Single swaps in a nanobody against a redoxin family protein

The target was a redoxin family protein from Actinomycetes: MSLRAVSTLVAGAVLVLTGCSTGVADGDSEGSEGSTGDGSTGSVATPPETDLAFTAETLDGSPFDGETLAGRPAVLWFWAPWCPTCRAQAPGVSRLAEQYDGQVSVVGVGGLADEGDIRDFAVQVDGPTHLIDEDGEVWRHFGVTAQSTYLVLDADGGVVAEGYLDDHVLADKVEGLVG

The starting nanobody, numbered sequentially along its chain, was: QVQLVESGGGLVQAGGSLRLSCAASGNILGIDSMGWYRQTPGSQRELVATIVAFGENSAGNTNYVDSVKGRFTISGDNAKNTVYLQMSSLKPEDTAVYYCNLKLHKPKSPDEVDYWGQGTQVTVSS

Modelled complex:
């Protein structure tokens, strides 16, 4: 059996498999449970709530209580230090963290690498509260399986966007949550 | 530890539709991509569709072999770690065993490993 890698079509971007179903519906006997998409604006459906009951270590070694994110919109950014897409995202994330300081919590969750490499990347990105998640406990808590993933939460902890987002899309989502 | 479970294959008439599912479980932190391949007897396994990133900028996130463009759609459900292949306008030449692929980064590394499902048969009768 020849191993056929998909590497020829992957431009180094990191895949985020979102929980959104893009309208696949099947009337066959296999069952037809379609998922509604997340990231839909103007929907009357209540966004799925996320569990903020987690703890982590910040870049400076202090404990972080995930419950402190409750009550304000939040952007969680899941990244790896070897990830080119993550490096490209960093300036936009920094700008949002500075622009919405005191209004939106912007939290970076570094993972998929040794602690030292995570810390080395995090010190280069001003603005976000940086969590060091070497063992992936925060990633698993939120069900995030890929780097360069955002999780955008409203003030009630509802998920308003999940996955990869272009800088402008992320900025628009955050602006919509504050305004 | 990593497991891929495919479902949704079967027998269908030409022009019909099927939806394949592949659920990933186990230690799956660091997903690079997921996709579908197919194989007929006497041939090498060939790519059908891949998905690399899914979000509100999905145009560059999927890729398809030319013979299925416009007929097959790959999508994902992040909450279930599941990818789907919606197959429409099926033709007898689509008959094959379809395999789910997961390309996963090794722990704490950009290096990648491929995982494969056991395959699900799709048979399109004329």
């Amino acid at each position: 059996m020849s191993l056929r890698a998909v590497s020829t079509l992957v431009a180094g971007a990191v895949l985020v498999l979102t929980g959104c179903s893009t309208g696949v519906a099947d009337g066959d006997s296999e069952g037809s449970e379609g998922s509604t998409g997340d990231g839909s604006t103007g929907s009357v459906a209540t966004p799925p709530e996320t569990d903020l009951a987690f703890t982590a270590e910040t870049l400076d070694g202090s404990p972080f209580d995930g419950e402190t994110l409750a009550g304000r919109p939040a952007v969680l950014w899941f990244w790896a230090p070897w990830c080119p897409t993550c490096r490209a995202q960093a300036p936009g994330v920094s700008r949002l963290a500075e622009q919405y300081d005191g209004q939106v919590s912007v939290v970076g969750v570094g993972g998929l690498a040794d602690e030292g490499d995570i810390r080395d990347f995090a010190v280069q990105v001003d603005g976000p509260t940086h969590l060091i998640d070497e063992d992936g406990e925060v990633w698993r808590h939120f069900g995030v399986t890929a780097q360069s993933t955002y999780l955008v939460l409203d003030a009630d902890g509802g998920v308003v966007a999940e996955g990869y987002l272009d800088d402008h899309v992320l900025a628009d989502k955050v602006e919509g949550l504050v305004g | 530890q990593v497991q891929l479970v495919e479902s949704g294959g079967g027998l269908v008439q030409a022009g019909g539709s099927l939806r394949l599912s592949c659920a990933a479980s186990g230690n799956i932190l660091g997903i690079d991509s997921m996709g579908w391949y197919r194989q007929t007897p006497g041939s090498q396994r060939e790519l059908v569709a891949t998905i690399v990133a899914f979000g509100e900028n999905s145009a560059g996130n999927t890729n398809y072999v030319d013979s299925v463009k416009g007929r097959f759609t790959i999508s994902g459900d992040n909450a279930k770690n599941t990818v789907y292949l919606q197959m429409s306008s099926l033709k007898p030449e689509d008959t094959a065993v379809y395999y789910c692929n997961l390309k996963l980064h090794k722990p704490k590394s950009p290096d990648e490993v491929d995982y494969w499902g056991q395959g699900t048969q799709v048979t399109v009768s004329s």

All structures and binding outcomes below were computed predictions, not measurements.

1. The first design made the swap V52H in CDR2, where the valine had no lasting contact with the target. It was predicted to bind more tightly than the starting nanobody and became the baseline, the design on which further swaps were built. H52 made no lasting contact either, but the binder shifted, and its framework residue N81 came to rest against target T145. The benefit was therefore probably indirect, arising from how the binder sat.

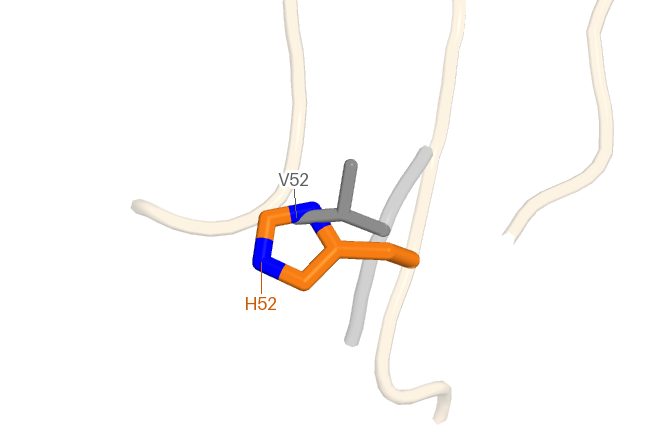
The V52H swap, with the old side chain gray and the new one orange; target residues are blue in close-ups, though none is near enough to appear here. Here and below, any dashes link polar atoms that lie close in one sampled model; the text counts only contacts that most of the models share.

2. The swap F54L replaced a CDR2 phenylalanine whose backbone was hydrogen-bonded to the backbone of target Y164. It left the predicted hold on the target looser than the baseline's and was dropped. In the altered pose, binder N61 packed against Y164, but L54 only grazed target G163 and Y164. Losing the backbone bond probably cost more than the new packing returned.

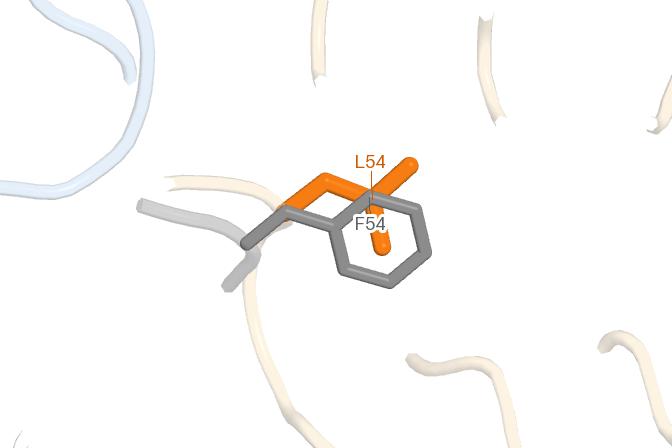
The F54L swap, with no target residue near enough to be drawn.

3. The swap F54I replaced the same phenylalanine, the backbone partner of target Y164, with isoleucine. This variant was predicted to associate more readily than the baseline, so the new baseline carried both V52H and F54I. The pose shifted, yet I54 kept the bond that leucine had lost. Unlike leucine and phenylalanine, isoleucine branches at its beta carbon, a shape that favors an extended backbone and may have steadied the pairing.

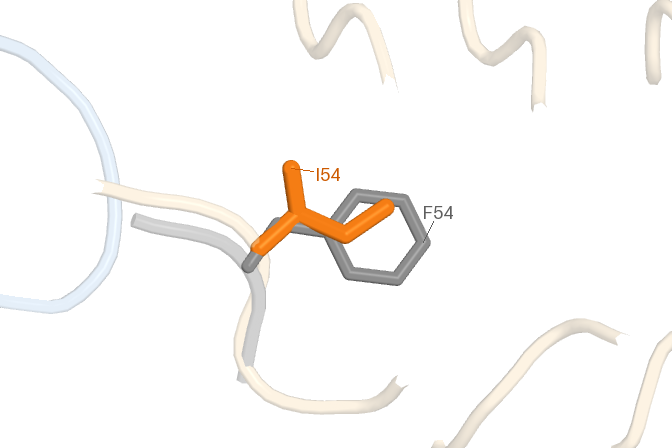
The F54I swap, with no target residue near enough to be drawn.

4. Next came I54R, which put a long, positively charged side chain on the residue paired with the backbone of target Y164. The result was modelled as a far looser binder, and the baseline stood. R54 kept the backbone bond, but binder E56 no longer packed against target L165. The bond alone was evidently not enough, and a compact, beta-branched side chain may have supported the surrounding loop better.

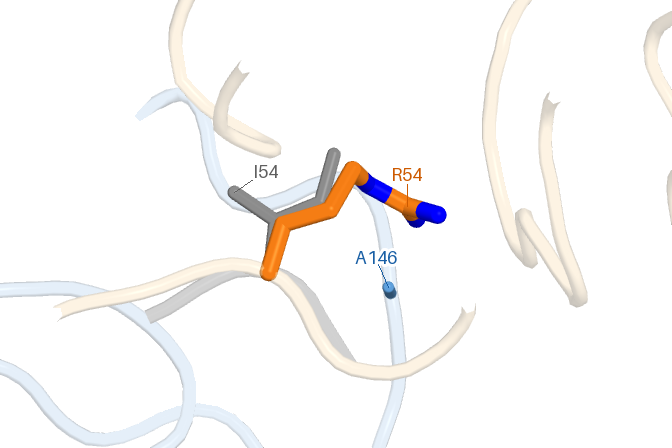
The I54R swap, shown with target A146.

5. The swap G55P changed a CDR2 glycine that lightly brushed target E162, G163 and Y164. The prediction read as a large loss in affinity relative to the baseline, and glycine stayed. P55 and binder I54 both packed against Y164 in a shifted pose, but I54 lost its backbone bond to that residue and binder A53 lost its packing there. The hydrogen bond from the backbone of binder I31 to target Q147 also disappeared. Proline's ring probably ruled out a loop shape that glycine allowed.

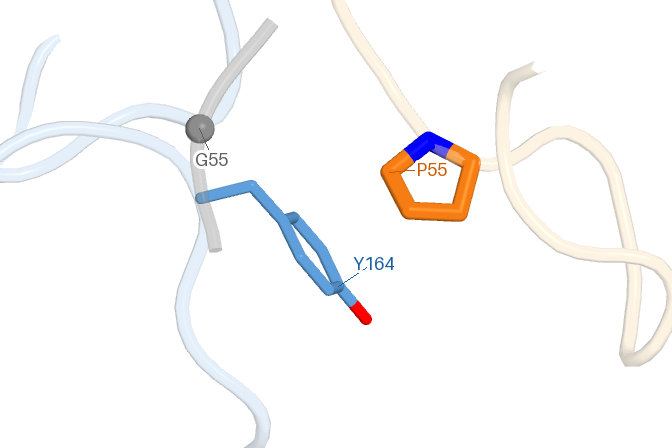
The G55P swap, shown with target Y164.

6. The swap N57S shortened a CDR2 asparagine that made only glancing contact with target D166. It weakened the computed affinity compared with the baseline and was not kept. S57 found no stable partner, while in the binder's framework N78 packed against target G163 and D77 came close to target E162. Repulsion between those two acidic side chains may have contributed to the loss.

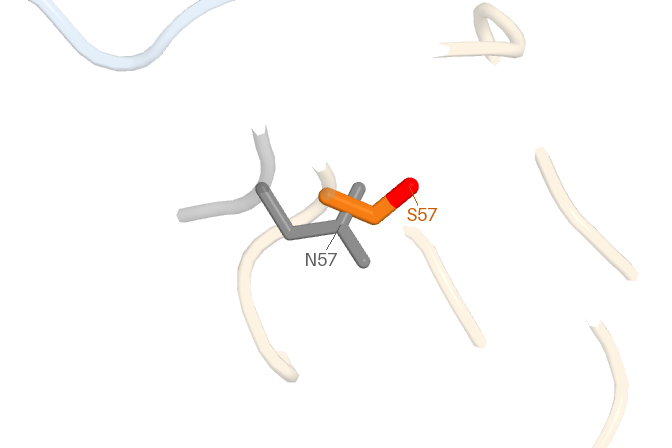
The N57S swap, with no target residue near enough to be drawn.

7. In CDR1, G30S added a side chain to a glycine whose backbone was hydrogen-bonded to that of target T145. This design was predicted to bind far more loosely than the baseline and was set aside. S30 preserved the bond and packed against target L112, but the binder moved and its L29 came away from target W139. Even a small side chain seems to have displaced a more valuable hydrophobic contact next door.

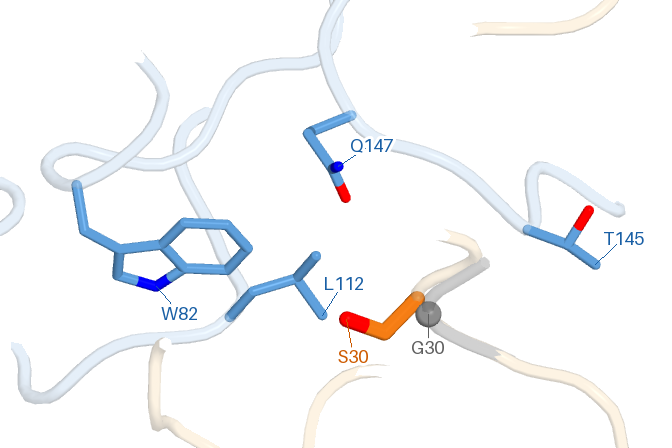
The G30S swap, shown with target W82, L112, T145 and Q147.

8. The swap S58Y placed a large aromatic ring in CDR2, where serine had just reached target Y164 and D166. It left the modelled grip much weaker than the baseline's, so serine was retained. Y58 made no persistent contact. In the shifted pose, the backbone of binder G55 bonded to target Q147 and S148, and binder I54 packed against Y164. However, the binder lost the I31 bond to Q147, the A53 packing against Y164 and the I54 backbone bond. Accommodating the ring probably forced a poorer arrangement of the loop.

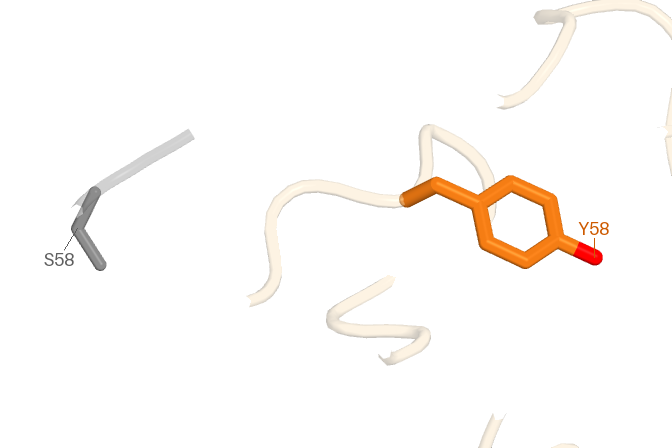
The S58Y swap, with no target residue near enough to be drawn.

9. The swap L29H replaced a CDR1 leucine that lay against target L112 and W139. The variant was expected to associate far less readily than the baseline and was discarded. The pose changed, and H29 packed against L112 but not W139. A flat, polar histidine probably fitted this hydrophobic patch less well than leucine did.

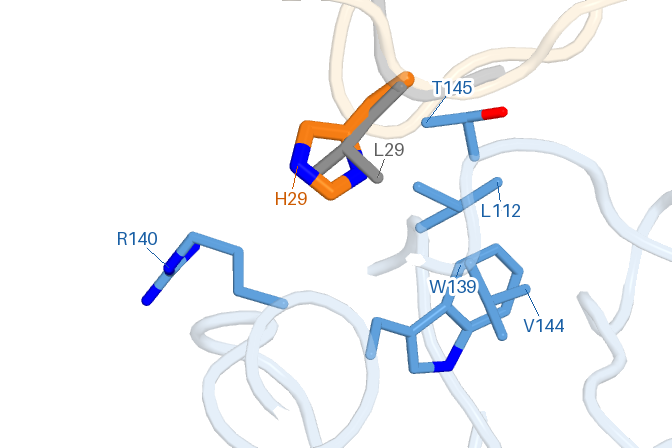
The L29H swap, shown with target L112, W139, R140, V144 and T145.

10. The next design carried D32T, removing the charge from a CDR1 residue that only skimmed target Q147. It was computed to be a much looser binder, and the baseline was unchanged. T32 had no lasting contact, the binder shifted, and the backbone of its I31 lost the bond to Q147. Although the aspartate touched little itself, it may have held its neighbor in position.

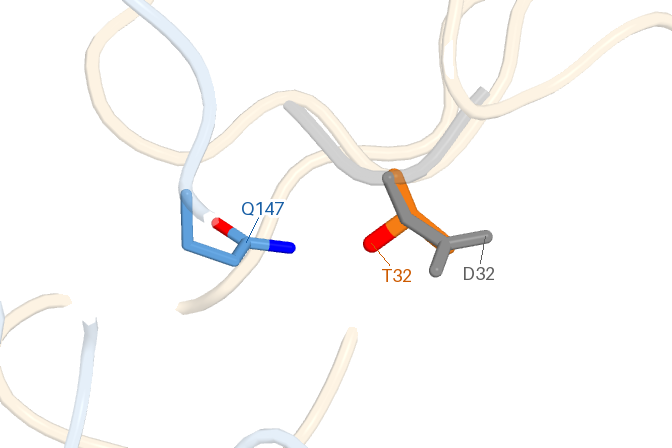
The D32T swap, shown with target Q147.

11. In CDR3, K108D reversed the charge of a lysine that packed against target L112, A113 and E134 and formed a salt bridge with E134. The prediction pointed to a large drop in affinity from the baseline, so lysine stayed. In the new pose, D108 made a backbone bond with L112 and packed against A113, and binder L29 gained contact with target T145. But the salt bridge was gone, and D108 lay near target D114 and D117. Trading attraction for repulsion at this acidic patch was the likely cause.

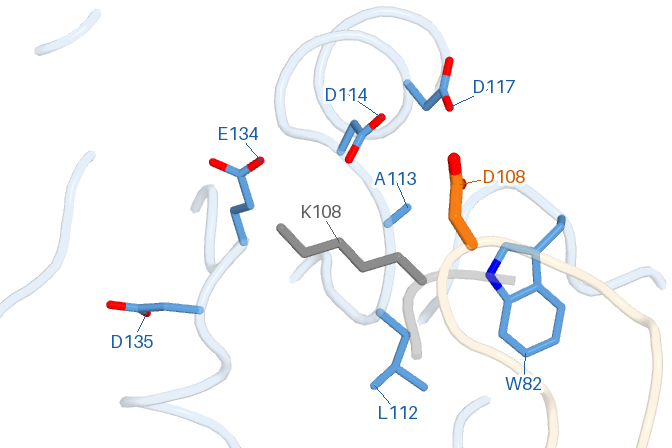
The K108D swap, shown with target W82, L112, A113, D114, D117, E134 and D135.

12. The swap P110L replaced a CDR3 proline resting against target W82. It sharply weakened predicted affinity relative to the baseline and was dropped. L110 still packed against W82 in a shifted pose, so the contacts did not explain the loss. Proline's rigidity, or the fit of its ring against tryptophan, may have mattered.

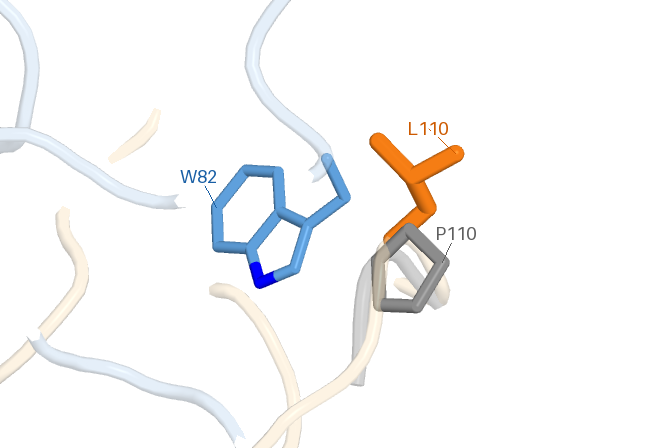
The P110L swap, shown with target W82.

13. The swap G55L put a hydrophobic side chain on the CDR2 glycine that brushed target E162, G163 and Y164. The design came out far looser than the baseline in the prediction and was not carried forward. L55 found no steady partner, and the binder moved, losing the same I31, A53 and I54 contacts as with proline. This suggested that the trouble went beyond proline's ring, and that the loop needed glycine's small size or backbone freedom.

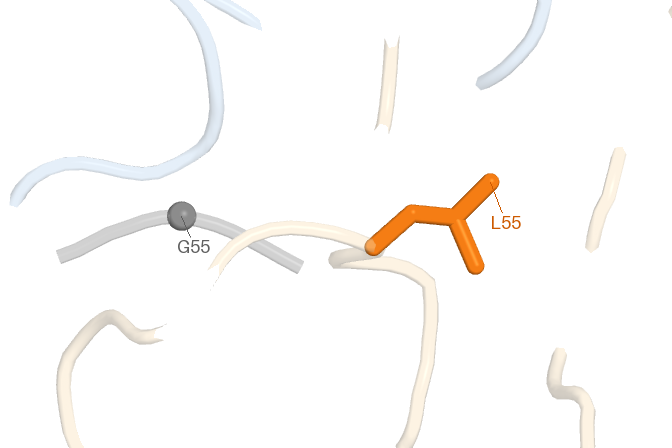
The G55L swap, with no target residue near enough to be drawn.

14. The swap G55R gave that same glycine, beside target E162, G163 and Y164, a long, positively charged side chain. It left the computed hold far looser, and the baseline again stood. R55 hydrogen-bonded to Y164 and packed against it, but the pose shifted. The binder lost the I31 bond to target Q147, along with the packing of A53 against Y164 and of E56 against target L165. Three very different replacements had disturbed neighboring contacts, which pointed to a structural role for glycine.

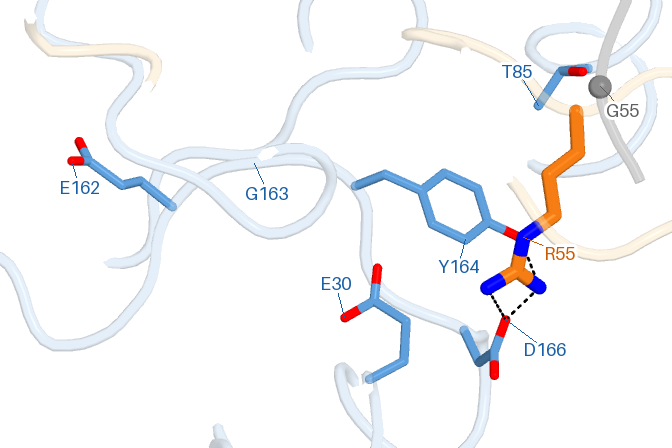
The G55R swap, shown with target E30, T85, E162, G163, Y164 and D166.

15. The swap I28T put a smaller, more polar residue in place of a CDR1 isoleucine packed against target T145. This variant was predicted to associate much less readily than the baseline and was set aside. T28 only grazed T145, and binder I31 lost its bond to target Q147. Threonine kept the beta branch but probably lacked the hydrophobic bulk to seat this part of the loop.

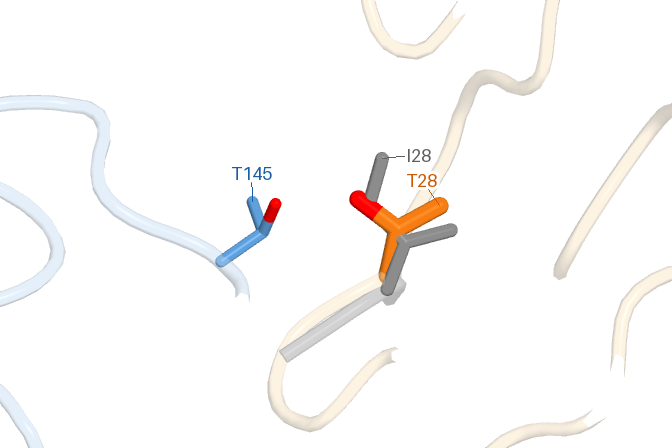
The I28T swap, shown with target T145.

16. The swap E56D shortened a CDR2 glutamate that made a backbone bond with target Y164, packed against target L165 and formed a salt bridge with target K173. The resulting design was modelled as a far weaker binder than the baseline and was not kept. In the shifted pose, D56 retained only the packing against L165. Its charge was the same, but with one methylene less it probably could not reach K173 while keeping the backbone paired.

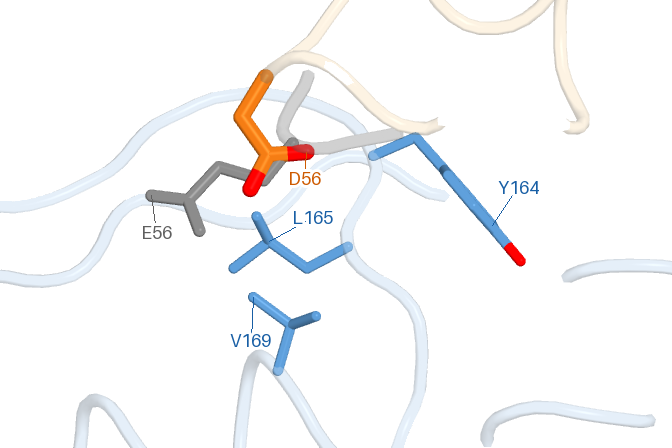
The E56D swap, shown with target Y164, L165 and V169.

The best design overall carried V52H and F54I. It was predicted to bind far better than the starting nanobody, and its interface was modelled with confidence. Its sequence was: QVQLVESGGGLVQAGGSLRLSCAASGNILGIDSMGWYRQTPGSQRELVATIHAIGENSAGNTNYVDSVKGRFTISGDNAKNTVYLQMSSLKPEDTAVYYCNLKLHKPKSPDEVDYWGQGTQVTVSS

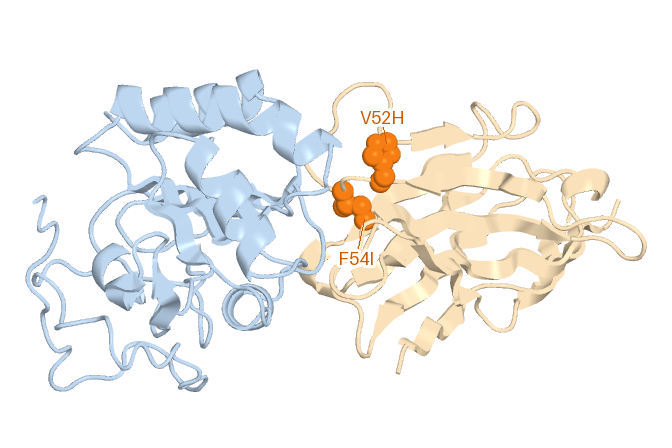
The whole final complex, with the target pale blue, the binder pale orange and the side chains changed by V52H and F54I as orange spheres.

The predictions favored a binder that paired its backbone with two stretches of the target: binder G30 and I31 with target T145, and binder I54 and E56 with target Y164. In CDR1 they favored hydrophobic side chains, with I28 against target T145 and L29 against target L112 and W139. In CDR2 they favored histidine over valine at 52, beta-branched isoleucine at 54, and an acid at 56 long enough to reach target K173. In CDR3 they favored a positive charge at 108, facing the target's acidic patch around E134, and proline at 110 against target W82. Binder A53, N81 and H105 also made contacts, but their side chains, like that of I31, were never varied.

The changes to avoid, according to the predictions, were side chains on binder G30 or G55, polar replacements at 28 or 29, leucine or arginine at 54, a shorter acid at 56, a bulky ring at 58 and a negative charge at 108. Even the lightly engaged D32 and N57 were preferred to the replacements tried. New contacts did not raise predicted affinity when they came at the cost of backbone bonds to target Q147 or Y164.